User: The target is bacterial 3-hydroxyacyl-ACP dehydratase FabZ: MDSFSLDCRELQAYQPNRYPFLMIDHVDEVAPGQFARGYKNLTLNEWYFPVHFPDGPNMPGALQLEALAQMLTVAITTLPGLKGKVTHALQHTVRFRREVVPGEKFEILAEVLSWKRGICKGKGTATVNGEIACEADMMITIPEILEQYLPRAKG
The starting minibinder is: GYEHEFKITFLFDNMQDAVDKPFTIEDIIRALMLGFRDAFNSPEKTVTRRYVLNGVTYEVEVKR

Structure prediction before any mutation:
Amino acid sequence: MDSFSLDCRELQAYQPNRYPFLMIDHVDEVAPGQFARGYKNLTLNEWYFPVHFPDGPNMPGALQLEALAQMLTVAITTLPGLKGKVTHALQHTVRFRREVVPGEKFEILAEVLSWKRGICKGKGTATVNGEIACEADMMITIPEILEQYLPRAKG
Amino acid sequence: GYEHEFKITFLFDNMQDAVDKPFTIEDIIRALMLGFRDAFNSPEKTVTRRYVLNGVTYEVEVKR
Repeated sequence: MDSFSLDCRELQAYQPNRYPFLMIDHVDEVAPGQFARGYKNLTLNEWYFPVHFPDGPNMPGALQLEALAQMLTVAITTLPGLKGKVTHALQHTVRFRREVVPGEKFEILAEVLSWKRGICKGKGTATVNGEIACEADMMITIPEILEQYLPRAKG
Repeated sequence: GYEHEFKITFLFDNMQDAVDKPFTIEDIIRALMLGFRDAFNSPEKTVTRRYVLNGVTYEVEVKR
């Protein structure tokens, strides 16, 4: 499939996350079922900086992980027939290598390793100024699809 | 240096519960912060804890 880009407005058609938990500003390139890459610009105005933390603002690790998972979701929900589907996390392993602070561009790459029976295994890497900020192994599902492979669908 | 490894696993009795019980980002954030707090307060290099938030069990393992 050919790759394309999504601005923040277009991105909202492909996945259900919204402010304050939408962690992607732009998808620079998505190759459906293969990878997606893009970024989140971080300003002092991000809702979490005043409280995390007043004397040392930094992007919460949980939201860094969420950004990686959302980019992996985009790589899947751009596949034919999957536009706008909800994904659920099943398991993530994440490493944090440096702080991410106001004024930085959080660049995100998510790569699909497998997509079977409604379950995606993928990996994510976020960089700031060419340095790895975090990296993750992720497993997500589209529950609507996964349900079709369970012994008894509950309808 | 800020280097930590987190593994978060969503625990449910069967796969249908994974379909029926959506996890919220708020609870994931809380579970990870509790895991970091408990790991920071422990002398052990690897700390595993379980947290029940809104009826969902989160197992968080932190390696320092």

Advisor: Every structure and outcome here is computed by a prediction model, and none is measured in an experiment.

User: What does I8Y do in the binder's first strand?

Advisor: The starting design has no reliable placement on FabZ, so I8 has no assignable partners. The substitution is predicted to be damaging. The placement stays uncertain with tyrosine, so contacts cannot explain why. The start remains the incumbent, the best design so far.

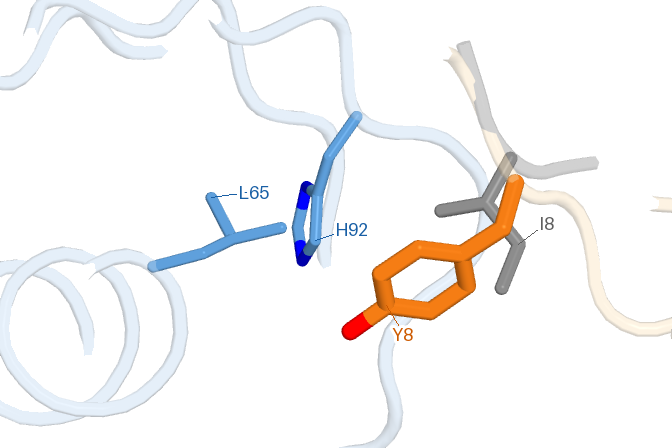
I8Y near target L65 and H92, with the old side chain gray, the new one orange and target residues blue. Each close-up shows one of several predicted models, with close polar atoms joined by dashes; the description keeps to bonds found in a majority of the models.

User: And V19L, in the binder's first helix?

Advisor: V19's partners are equally uncertain. Leucine is predicted to be damaging and is dropped, again with no dependable interface to interpret.

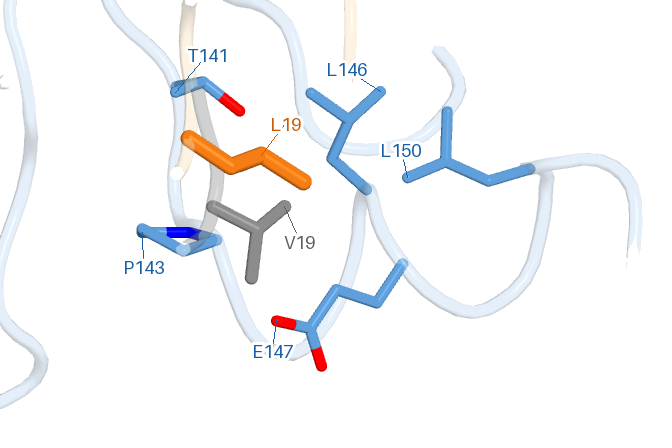
V19L with target P143, L146 and E147.

User: What about L32F, in the second helix?

Advisor: Binder L32 has no trustworthy contacts either. Phenylalanine is predicted to be strongly advantageous, and this design becomes the incumbent. The binder now docks confidently, with F32 against target G61, A62, L65 and F96. A broad, flat ring probably covers this nonpolar patch better than branched leucine.

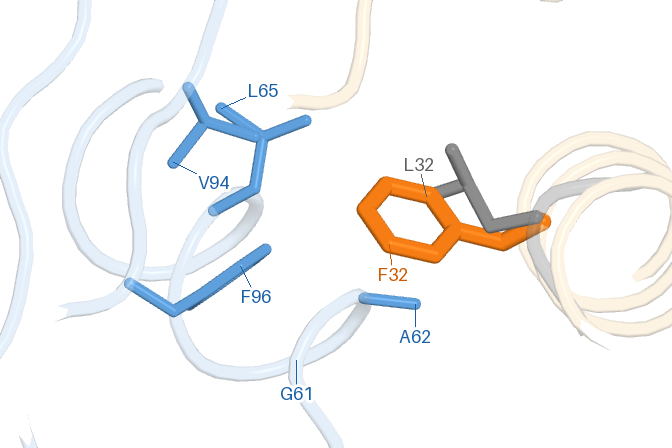
L32F with target G61, A62, L65, V94 and F96.

User: How does Q16I fare in the first helix?

Advisor: Binder Q16 hydrogen-bonds to target E147 and rests against L150. Isoleucine is predicted to be tolerated, without displacing the incumbent. It touches target L150 and R152, while binder D20 gains a salt bridge to R152. These contacts may offset the lost hydrogen bond.

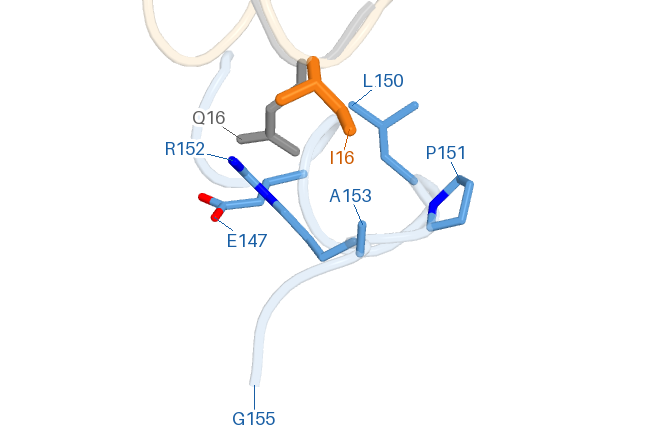
Q16I with target E147, L150 and R152.

User: And D20I, one turn along?

Advisor: In the incumbent, D20 has no lasting contact with FabZ. Replacing it is predicted to be damaging, so aspartate stays. Isoleucine also finds no partner. Binder Q16 gains a hydrogen bond to the target's P151 backbone, but binder I29 loses target A62. The cause is unclear, though exposing a hydrophobic side chain may contribute.

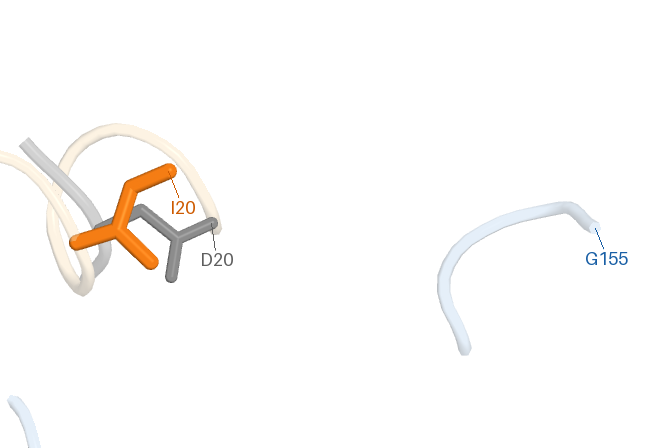
D20I with target G155.

User: What happens with F10V, in the first strand?

Advisor: Binder F10 lies against target A89 and L90 and shares a backbone hydrogen bond with L90. Valine is predicted to be advantageous and joins L32F in the incumbent. It keeps both interactions with L90 but gives up A89, and binder V19 loses target P143. Since contacts shrink, the benefit may come from beta-branched valine's preference for strands.

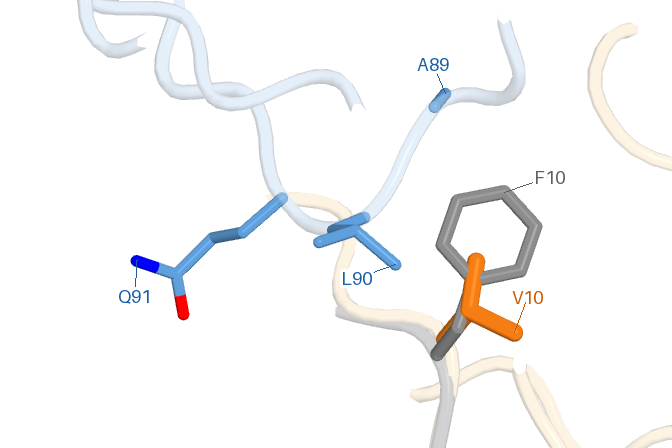
F10V with target A89, L90 and Q91.

User: What about I25R, in the second helix?

Advisor: Binder I25 sits against target F21 and E66. This substitution is predicted to be damaging and is not kept. Arginine retains both partners, adding a salt bridge to E66 and a hydrogen bond to target N17, yet binder I29 loses target L63. Accommodating a long, charged side chain may cost more than those bonds return.

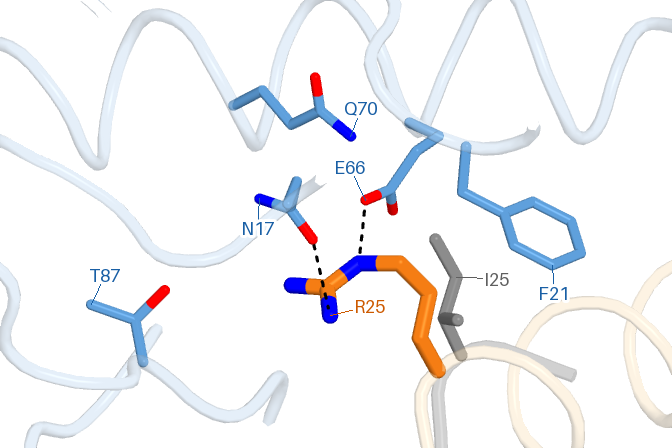
I25R with target N17, F21 and E66.

User: And T9G, in the first strand?

Advisor: Binder T9 touches target Q91 and hydrogen-bonds to it. Glycine is predicted to be damaging, so threonine remains. G9 only grazes target L90 and Q91, while binder K7 and V10 lose their packing against target T93 and L90, respectively. Besides removing a side chain, flexible glycine probably loosens the strand.

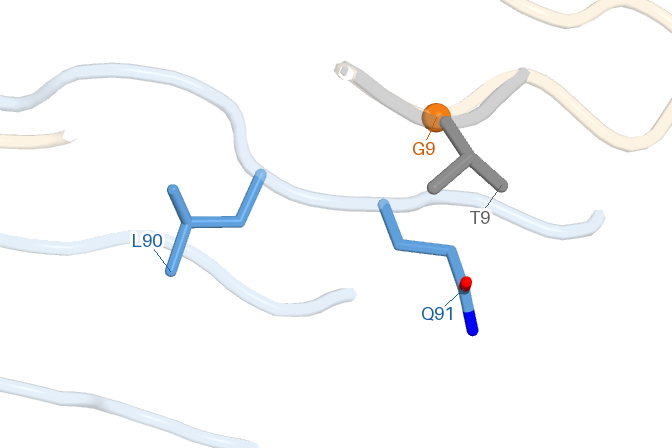
T9G with target L90 and Q91.

User: How does I29W do in the second helix?

Advisor: Binder I29 nestles among target F21, A62 and L63. The change is predicted to be severely damaging, and the incumbent stands. Tryptophan keeps F21 and A62 and reaches target W47 and P60, but leaves L63, while binder F32 loses target L65. Its bulk likely shifts the helix out of position.

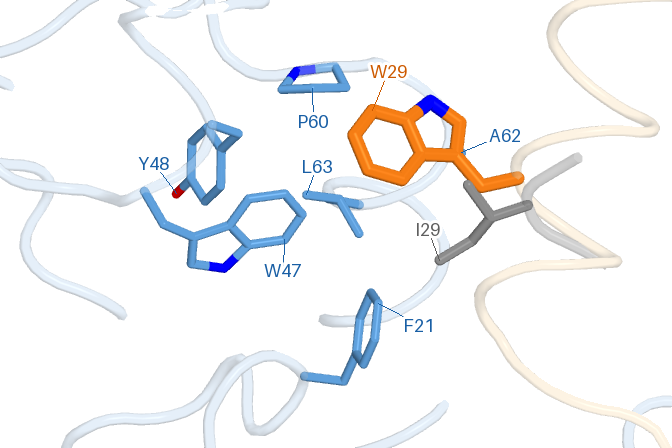
I29W with target F21, W47, P60, A62 and L63.

User: What about F36E, further along that helix?

Advisor: Binder F36 has no consistent target partner. Glutamate is predicted to be advantageous and is carried forward. It has no steady partner either, although binder M33 now meets target P60. The effect seems indirect, perhaps because a charged group suits an exposed position better than a hydrophobic ring.

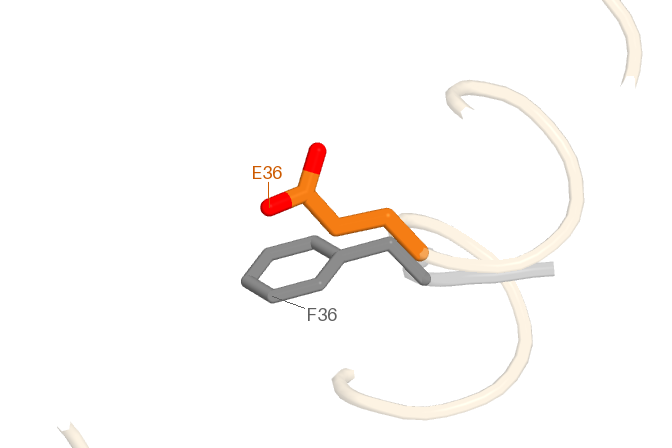
F36E, with no target residue near enough to draw.

User: What does V19L do in this incumbent?

Advisor: Binder V19 now contacts target L146 and E147. Here leucine is predicted to be strongly damaging, so valine stays. L19 trades L146 for target P143, and binder Q16 and M33 lose target L150 and P60, respectively. Binder D20 is no longer close to the like-charged target E147, but that evidently does not compensate. The longer side chain may push the first helix aside.

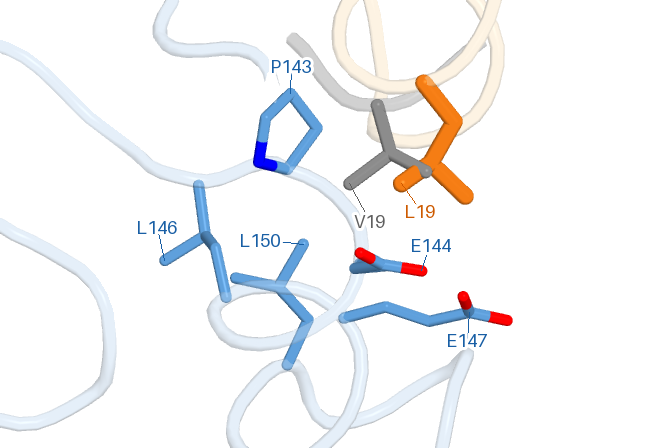
V19L with target P143, L146, E147 and L150.

User: And E3S, in the loop before the first strand?

Advisor: Binder E3 leans on target R97. Serine is predicted to be neutral and is not adopted. It merely brushes target F96, and binder H4 stops packing against that residue. These peripheral contacts appear to matter little.

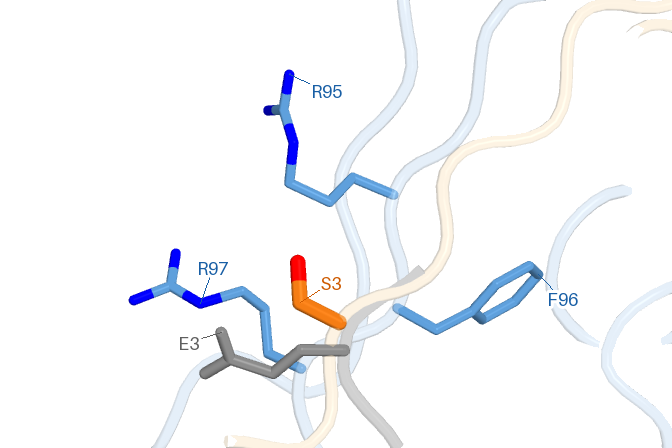
E3S with target R95, F96 and R97.

User: What comes of F6V, within the strand?

Advisor: Binder F6 touches target F96 and forms a backbone hydrogen bond with target V94. The substitution is predicted to be advantageous, giving a new incumbent. Valine keeps only the backbone bond. As at position 10, a compact, strand-favoring residue may be worth more than aromatic contact.

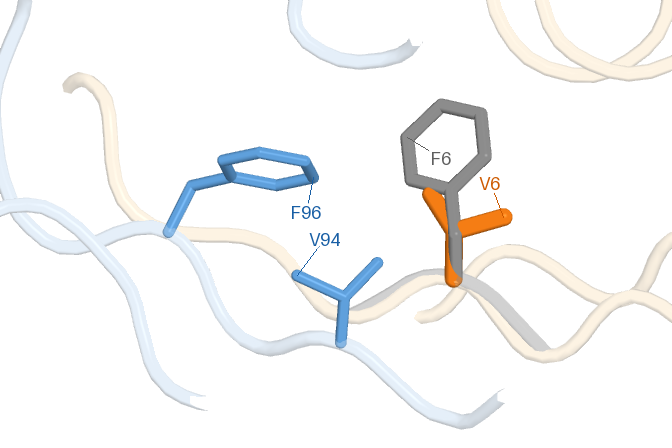
F6V with target V94 and F96.

User: How about I25T?

Advisor: Binder I25 still meets target F21 and E66. Threonine is predicted to be tolerated, leaving the incumbent unchanged. It holds the same partners. Taken with arginine's result, this suggests that compact, branched shape matters more here than strict hydrophobicity.

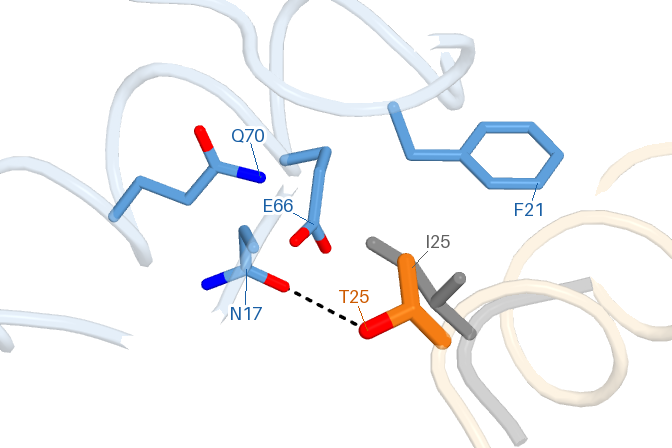
I25T with target N17, F21 and E66.

User: And F32H?

Advisor: Binder F32 covers target G61, A62, L65, V94 and F96. The swap is predicted to be neutral, so phenylalanine is retained. Histidine keeps A62, L65 and F96, while binder V6 gains target F96 and binder I25 gains target N17. A flat aromatic ring, which leucine lacks, may be the important feature.

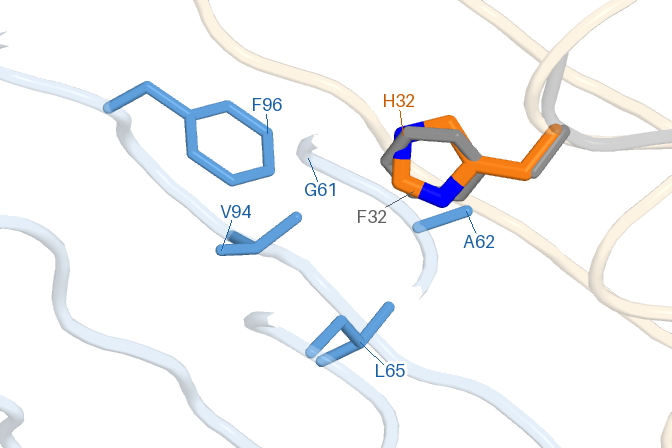
F32H with target G61, A62, L65, V94 and F96.

User: What does E5Y do in the first strand?

Advisor: Binder E5 lies across target T93 and R95. Tyrosine is predicted to be tolerated but is not carried forward. It touches the same pair, while binder Y2 loses target F96. A negative charge beside R95 therefore seems unnecessary.

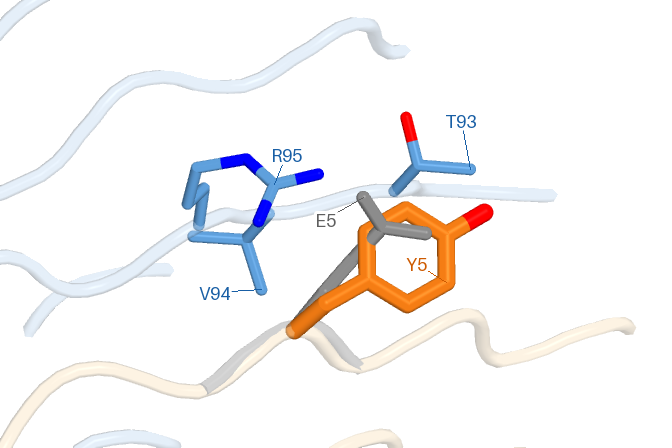
E5Y with target T93, V94 and R95.

User: Which design is best overall, and what does FabZ want from a binder?

Advisor: F6V/F10V/L32F/F36E is the best, predicted to be strongly advantageous over the start: GYEHEVKITVLFDNMQDAVDKPFTIEDIIRAFMLGERDAFNSPEKTVTRRYVLNGVTYEVEVKR

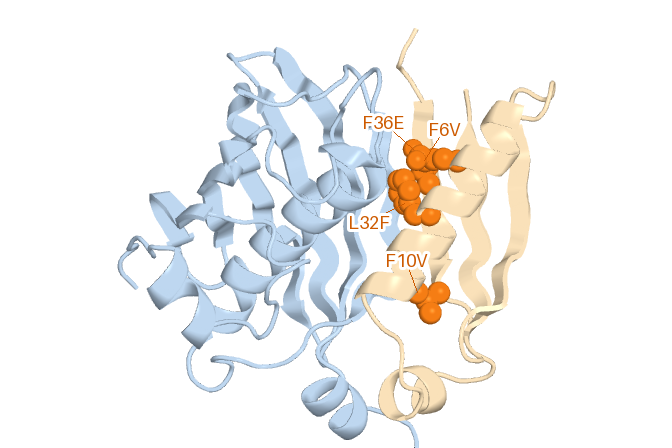
The whole complex, with FabZ pale blue, the binder pale orange and side chains that differ from the start as orange spheres.

The predictions favor a binder strand whose positions 4, 6, 8 and 10 pair through the backbone with target F96, V94, H92 and L90. Valine is preferred to phenylalanine at 6 and 10, with threonine at 9 to engage target Q91.

In the binder's second helix, they favor an aromatic ring at 32 against target A62, L65 and F96, isoleucine at 29 against target F21, A62 and L63, and isoleucine or threonine at 25. In the first helix, valine at 19 suits target L146 and E147. Binder positions 3, 5 and 16 each accept the alternative tried.

The predictions argue against tyrosine at 8, glycine at 9, larger side chains at 19, 25 and 29, and hydrophobic residues at 20 and 36, where acidic ones fare better.